Designing a nanobody against a DUF4174 domain

A methionine sits on the target helix that this nanobody faces, offering a flexible, greasy side chain among charged and polar neighbours. The target is a DUF4174 domain-containing protein from Oceanomicrobium pacificus, possibly just one domain of it. Nothing here has been tested at the bench: all structures and effects on binding are computed.

Target sequence: MEVLRVKILAPALALLLAFGPQIAPAQEVRQAEVPLDELVWVARPLVIFATTENDPRFRRQMELLQTRPEELALRDVQIFVDTDPDANGEMRRSLRPRGFMVVLIDKDGRVALRRPEPLRTDELVRFIDRTPLRQDEIRGN

Starting nanobody: QVQLQESGGGLVQPGGSLRLSCAASGSTGSFFFMGWYRQPPGKQREWVATIFSNGNANYADSVKGRFAISRDNAKNTVYLQMNDLKPEDTAVYYCNAFKGGRQSWGQGTQVTVSS

Co-folded model of the target and the binder:
């Protein structure tokens, strides 16, 4: 008959999990140094490659990604950038881009899209929504 | 290493205004973009606004028309003018900046909107 047991365990554990590392908003831009296999069934990596941060296509792509940030987050998109080929980062070694390149990887780890020009956010969202994996996610609501 | 320092937070009544500042140090040249996020009590961190080096700015729907982001490139400083503040704007506000393929974060400044 101890109703007070509920107060002890659930709230503290839930708070710790809810306030863990604050790195998951869709607007966070990360270095393309994470191994792709760590993201399988976790995220849809969107990797933007350029030879320099000053590339107009890179700048345009980053601006486009800021137009509908919540739509990307809803689809588990995580944004990675690599503007320094000389650093030879992990995703660059795996994906072997030439010049400016946008690469989307689906949750199964397969390259879903590879383009040498900037993509509009709505174009990207429509592409993701037509994939079998996204269709399965929508049905499994 | 880039270091970001926010200032200008505090306690304000509903309908009031605050101006946040974020000064960047440890970098040469301009940042490609700077912005603001916030973390309300008991909630995940959420995006507020971003401003690019060309002056283009974007805002979360919840703050459009009330908040204005601006930057002073000579001082490597970004500002957030917050008007018509509401209790739901209560949060720790974090500055960020992007340069050299890296995004940097500040330590945050508390904004409390309460009667």
């Amino acid at each position: 008959m101890e109703v007070l047991r509920v107060k002890i365990l659930a709230p503290a554990l839930a708070l710790l999990l809810a306030f863990g590392p604050q790195i998951a908003p869709a607007q966070e831009v990360r270095q393309a140094e994470v191994p792709l296999d760590e993201l399988v069934w976790v995220a849809r990596p969107l990797v933007i490659f350029a030879t320099t941060e000053n590339d107009p296509r890179f700048r345009r792509q980053m601006e486009l990604l800021q137009t509908r940030p919540e739509e990307l987050a809803l689809r588990d998109v995580q944004i990675f950038v690599d503007t320094d080929p000389d650093a030879n980062g992990e995703m660059r070694r795996s994906l072997r881009p030439r010049g400016f390149m946008v690469v989307l990887i689906d949750k199964d780890g397969r390259v879903a899209l590879r383009r040498p020009e900037p993509l509009r956010t709505d174009e990207l969202v429509r592409f993701i929504d037509r994939t079998p994996l996204r269709q399965d996610e929508i049905r499994g609501n | 290493q880039v270091q970001l320092q926010e200032s200008g937070g505090g306690l304000v009544q509903p309908g009031g205004s605050l101006r946040l500042s974020c000064a960047a140090s440890g970098s040469t040249g301009s940042f490609f973009f700077m912005g603001w996020y916030r973390q309300p009590p008991g909630k995940q961190r959420e995006w507020v606004a971003t401003i690019f080096s060309n002056g283009n700015a974007n805002y979360a729907d919840s703050v459009k028309g009330r908040f204005a982001i601006s930057r002073d490139n000579a001082k490597n400083t970004v500002y957030l003018q917050m008007n018509d503040l509401k209790p739901e704007d209560t949060a720790v506000y974090y500055c960020n900046a992007f340069k050299g393929g890296r995004q940097s974060w500040g330590q945050g400044t508390q904004v409390t909107v309460s009667s």

Residues are numbered sequentially along each chain, not by an antibody scheme. The methionine is the target's Met62, and its helical neighbours include Phe58, Arg59, Glu63 and Gln66. The site also takes in Glu53 and a loop around Val29 and Gln31. In the starting model, the binder's CDR1 and CDR2 lie against the helix, while CDR3 and several framework residues reach the loop. Every substitution is made in the binder, on the best design so far.

Round 1. Q103S leaves the prediction essentially level. The binder's Gln103, in CDR3, packs against the target's Val29 and hydrogen-bonds to its backbone. Serine keeps the bond and gives up the packing, which suggests that the extra contact contributes little. The starting design remains the best so far.

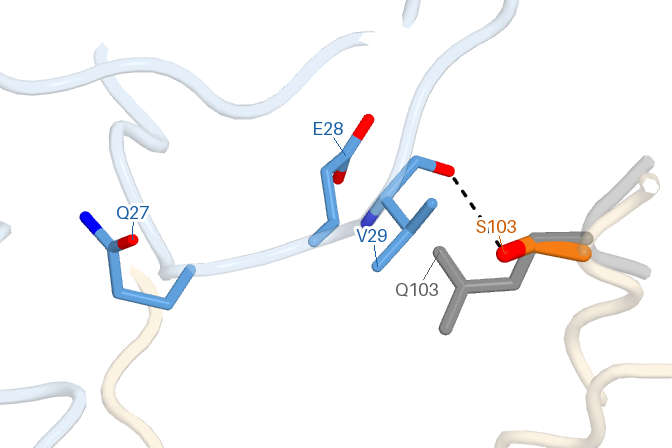
Q103S beside the target's Gln27, Glu28 and Val29, with the old side chain gray, the new one orange and target residues blue. Throughout, dashed lines are the polar contacts of just the one model drawn; the description keeps to bonds found in a majority of the models.

Round 2. F52E comes out far behind in the prediction. The binder's Phe52, in CDR2, rests on the target's Met62, Glu63 and Gln66, whereas the glutamate variant cannot be placed reliably. The likely trouble is that a nonpolar surface gives way to a negative charge right beside Glu63. Phenylalanine stays.

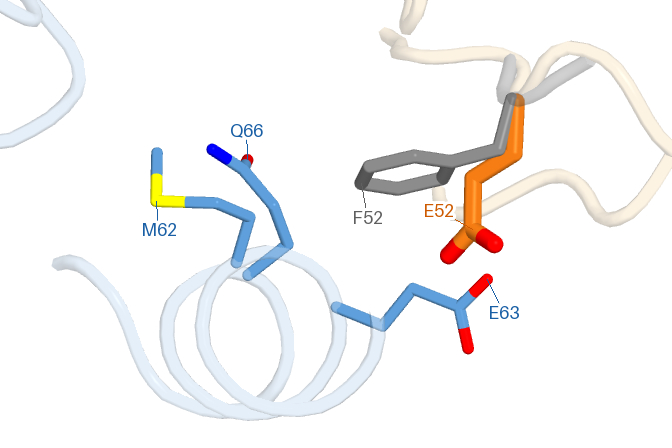
F52E laid onto the earlier pose, near the target's Met62, Glu63 and Gln66.

Round 3. F52M/F98Q brings a large predicted loss, and no dependable pose. Besides replacing the CDR2 ring with a flexible chain, it puts a polar amide in place of the binder's Phe98, which packs from CDR3 against the target's Val29, Glu53, Phe58 and Val81. That largely hydrophobic patch seems a poor home for glutamine, but either change could be responsible. Neither is kept.

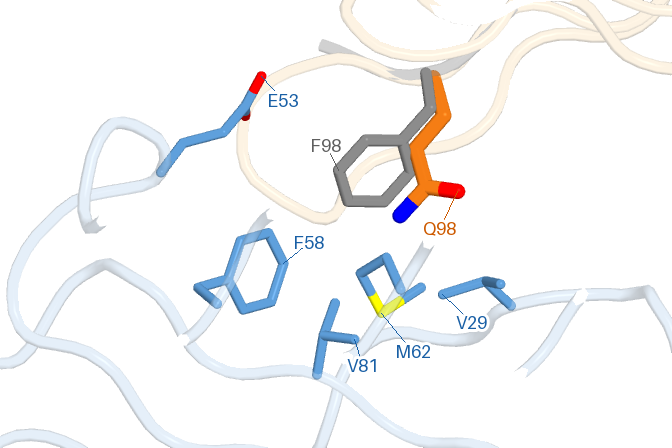
F98Q laid onto the earlier pose, among the target's Val29, Glu53, Phe58, Met62 and Val81.

Round 4. With F32K/S53E, the design falls far behind in the prediction. The binder's Phe32, in CDR1, covers the target's Phe58, Arg59 and Met62, and its Ser53, in CDR2, hydrogen-bonds to Arg59. A lysine near that arginine may be repelled, and glutamate may be too long for the serine's place. The variant has no trustworthy pose in which to check either idea, and it is discarded.

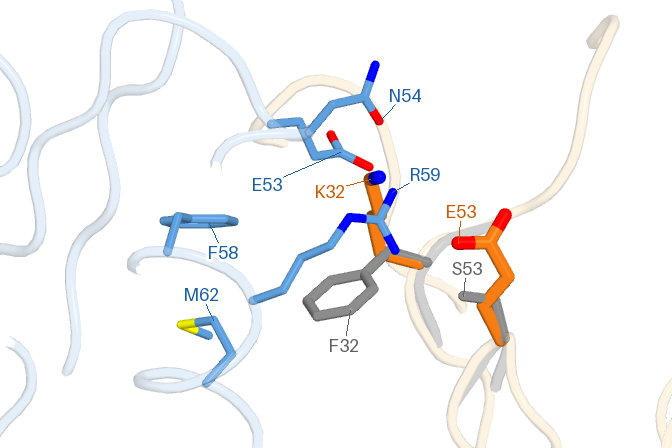
F32K/S53E laid onto the earlier pose, with the target's Glu53, Phe58, Arg59 and Met62.

Round 5. S53K alone produces a large predicted loss. The binder's small hydroxyl, which bonds to the target's Arg59, becomes a long, positively charged chain, and the model no longer settles on a binding mode. Crowding and repulsion from the arginine are both plausible causes. Serine is retained.

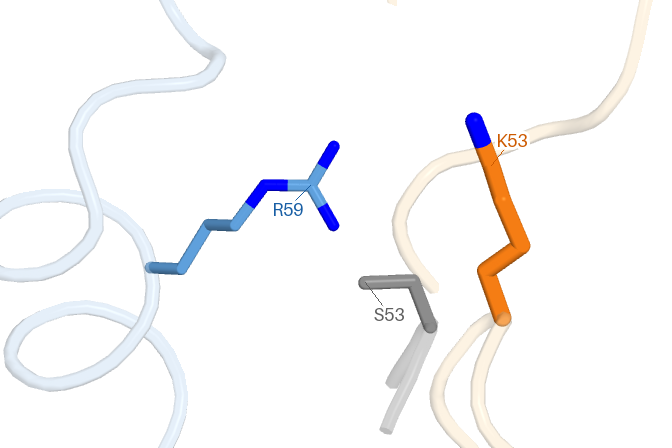
S53K and the target's Arg59.

Round 6. N54K comes out behind in the prediction. The binder's Asn54, in CDR2, hydrogen-bonds to the target's Glu63. Lysine might look like a natural partner for that acid, yet the variant's placement is uncertain and no salt bridge can be claimed. Opposite charges help only when the geometry lets them meet, which may not happen here. Asparagine stays.

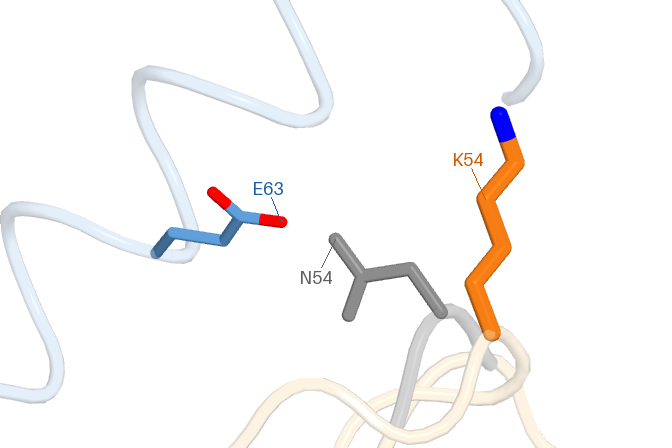
N54K and the target's Glu63.

Round 7. For R102Y, the predicted loss is large. The binder's Arg102, in CDR3, lies against the target's Gln31 and forms a salt bridge with its Glu33. Tyrosine cannot supply that charge, and its rigid ring may fit the loop less easily than a flexible chain. With no reliable pose, both explanations remain inferences, and arginine is kept.

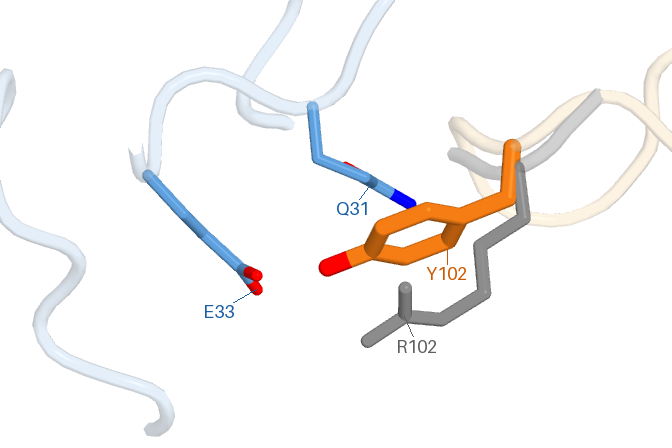
R102Y laid onto the earlier pose, next to the target's Gln31 and Glu33.

Round 8. N56Y ends up far behind in the prediction. The binder's Asn56, in CDR2, only grazes the target's Glu63, yet replacing it leaves the complex without a convincing arrangement. So faint a contact does not explain the result, although the bulky ring might disturb the CDR2 loop. The starting design still leads.

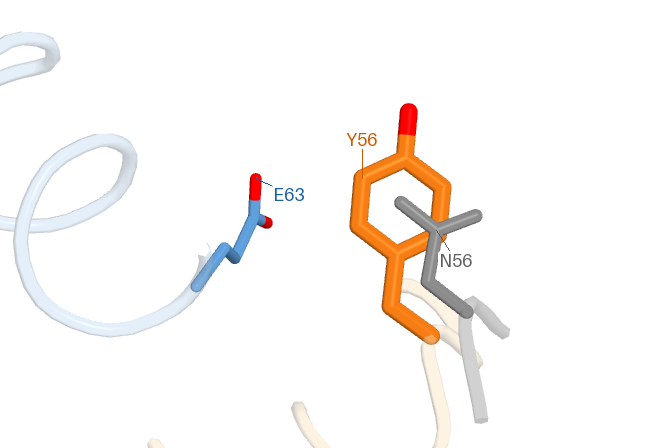
N56Y and the target's Glu63.

Round 9. F32I/F33Y comes out ahead in the prediction. In CDR1, the binder's Ile32 packs on the target's Arg59, Met62 and Glu63, leaving Phe58, which the old ring touched. The binder's Phe33 only brushed Val29 and Met62, but Tyr33 packs on Met62 and Gln66 and hydrogen-bonds to Gln66. The pose shifts as well: the binder's Ser53 takes over from its Asn54 in bonding to Glu63, and its Phe98 trades the target's Val81 for Met62. Tyrosine's combination of ring and hydroxyl seems well suited here, though the credit belongs to the pair. This becomes the best design so far.

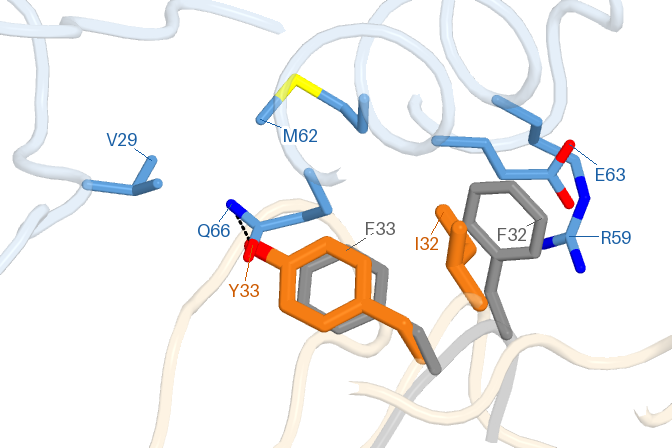
F32I/F33Y with the old binder laid onto the new pose, against the target's Val29, Arg59, Met62, Glu63 and Gln66.

Round 10. S53Q/F98L gives a large predicted loss. The binder's Ser53 now bonds to the target's Glu63, and its Phe98 sits among Val29, Phe58 and Met62. Glutamine is still polar and leucine still hydrophobic, yet the variant finds no secure pose. Size and shape therefore seem to matter in at least one of these places, and both substitutions are dropped.

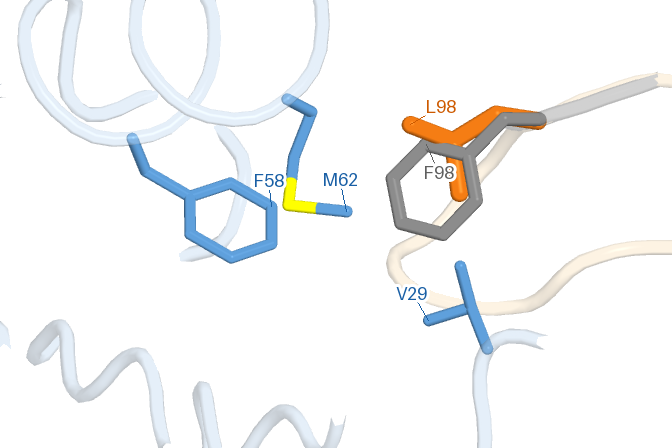
F98L laid onto the earlier pose, with the target's Val29, Phe58 and Met62.

Round 11. F52W/R102N lands far behind in the prediction. In the shifted pose, the binder's Phe52 lies on the target's Glu63 and Gln66, and its Arg102 on Gln31. Tryptophan could crowd the helix, and asparagine could be too short to reach the loop. The variant's position is too uncertain to tell these apart, and it is set aside.

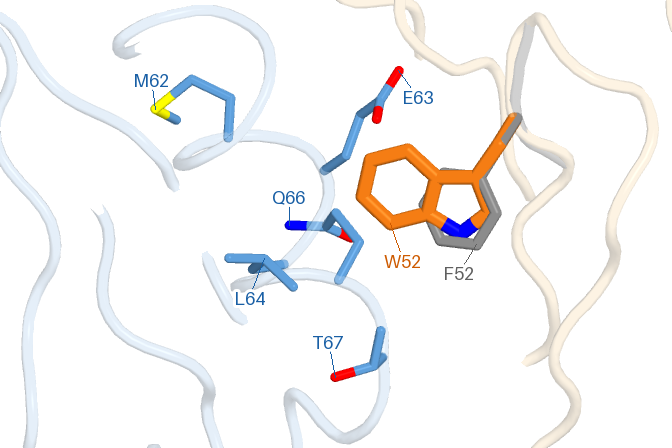
F52W laid onto the earlier pose, along the target's helix from Met62 to Thr67.

Round 12. Y33G results in a large predicted loss. Glycine removes the whole side chain with which the binder covers the target's Met62 and bonds to Gln66, and no credible pose remains. It also makes the backbone more flexible, so a looser CDR1 may add to the cost of the missing contacts. Tyr33 stays.

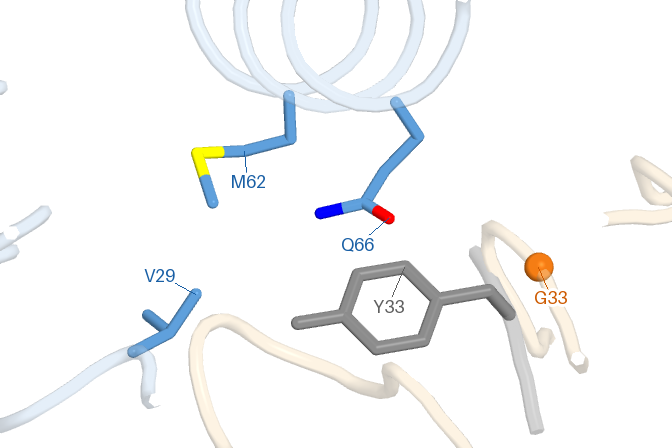
Y33G near the target's Val29, Met62 and Gln66.

Round 13. S53D comes out behind in the prediction. The binder's Asp53 swaps serine's hydrogen bond to the target's Glu63 for a salt bridge with Arg59. Elsewhere, the binder's Ile32 reaches the target's Glu53, Phe52 regains Met62 and Asn56 bonds to Glu63, while framework Trp47 loses Glu70. These mostly added contacts do not account for the loss. Perhaps a spot between an arginine and a glutamate is awkward for either charge, which would also fit the lysine result. Serine is kept.

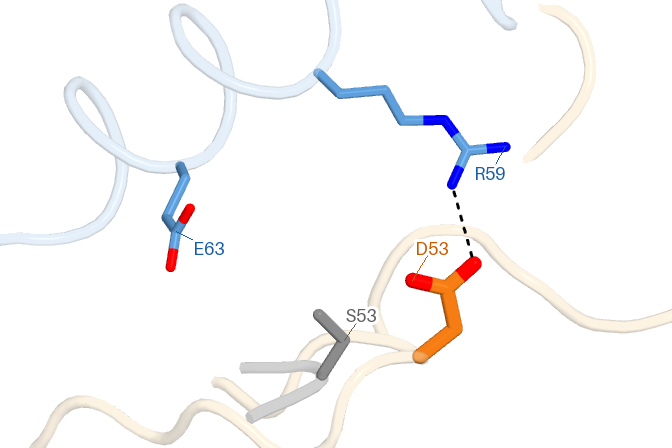
S53D with the target's Arg59 and Glu63.

Round 14. A large predicted loss follows F98K. The binder's Phe98 nestles against the target's Val29, Phe58 and Met62, and with lysine there the model cannot dock the nanobody with confidence. Burying a charge among nonpolar side chains is probably costly. This is the first change at position 98 on its own, and it supports keeping the ring.

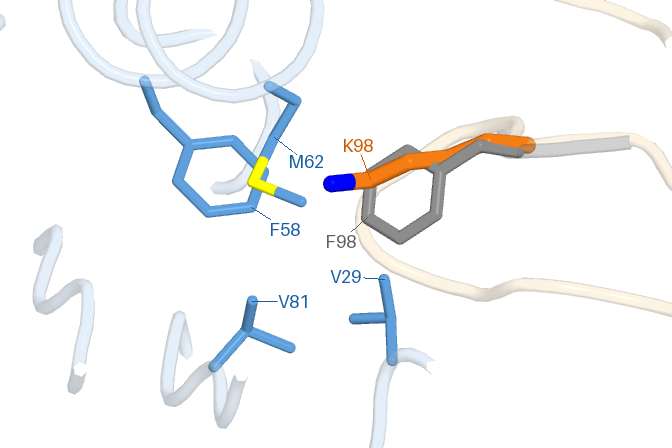
F98K laid onto the earlier pose, among the target's Val29, Phe58, Met62 and Val81.

Round 15. F52L yields a predicted gain. Where the binder's Phe52 touched the target's Glu63 and Gln66, Leu52 touches only Glu63. The binder's Thr50 gains a hydrogen bond to Gln66, while its Ser53 loses the one to Glu63. A compact nonpolar side chain may leave room for threonine to reach the helix without adding a charge, as glutamate did. The earlier methionine came with a second substitution, so it does not test this idea. Leu52 joins the best design so far.

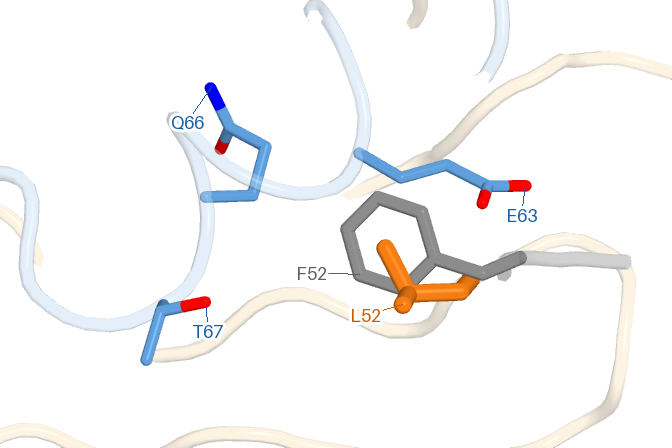
F52L beside the target's Glu63, Gln66 and Thr67.

Round 16. G101S moves the design ahead in the prediction. The binder's Gly101, in CDR3, offered only a backbone hydrogen bond to the target's Gln31. Ser101 keeps it, adds a backbone bond to Glu53, bonds through its hydroxyl to Glu53 and Thr83, and packs on Phe58 and Thr83. A small polar side chain appears to fill vacant space within reach of suitable partners. The substitution is carried forward.

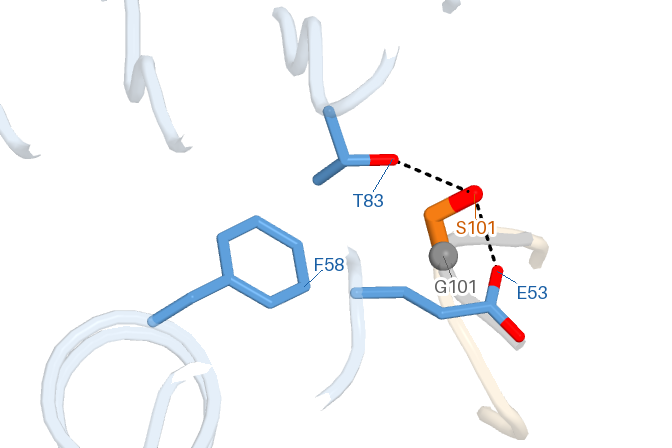
G101S among the target's Glu53, Phe58 and Thr83.

Round 17. Y33S slips behind in the prediction. The binder's Tyr33 packs on the target's Met62 and Gln66 and bonds to the latter, whereas serine scarcely reaches Gln66. The binder's Thr50 also loses its bond to Gln66. New contacts, from its Ile32 to Met62 and from its Tyr59 backbone to the target's Arg68, evidently do not compensate. A hydroxyl seems insufficient without the ring that carries it to the helix, so tyrosine remains.

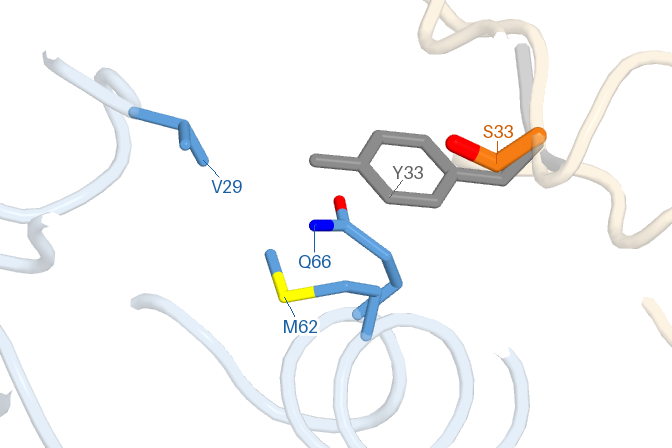
Y33S near the target's Val29, Met62 and Gln66.

Round 18. T50E comes out far behind in the prediction. The binder's Thr50, in CDR2, packs against the target's Gln66 and hydrogen-bonds to it, but the glutamate variant has no well-defined pose. A longer, charged side chain is probably hard to accommodate in so close a contact. Threonine is retained.

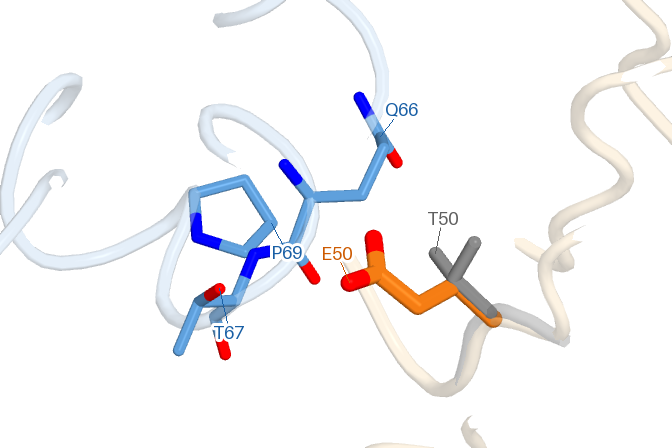
T50E laid onto the earlier pose, near the target's Gln66, Thr67 and Pro69.

The best design overall is the one from round 16, carrying F32I/F33Y/F52L/G101S. It comes out far ahead of the start in the prediction, and its interface is modelled with confidence.

Final nanobody: QVQLQESGGGLVQPGGSLRLSCAASGSTGSFIYMGWYRQPPGKQREWVATILSNGNANYADSVKGRFAISRDNAKNTVYLQMNDLKPEDTAVYYCNAFKGSRQSWGQGTQVTVSS

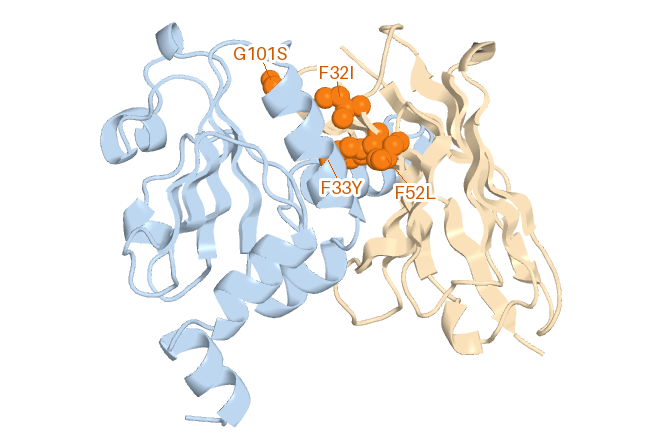
The final complex, with the target pale blue, the binder pale orange and side chains that differ from the start as orange spheres.

Against this target, the predictions favor aromatic cover around Met62, with hydrogen bonds from neutral side chains nearby. The binder's Phe98 fills the patch formed by the target's Val29, Phe58 and Met62, while its Tyr33 spans Met62 and Gln66. Compact hydrophobic residues suit binder positions 32 and 52, against the target's Arg59 and Glu63, though Ile32 was only tried together with Tyr33. Small hydroxyl side chains are favored at binder position 50, facing Gln66, at 101, between the target's Glu53 and Thr83, and at 53. The binder's Arg102 is best left against Gln31, while position 103 accepts glutamine or serine, both of which bond to the Val29 backbone.

The predictions disfavor stripping the ring from binder position 33, putting a charge at 98, and placing tyrosine at 56 or 102. They also weigh against new charges at binder positions 50, 52, 53 and 54, even where an oppositely charged target residue lies close by.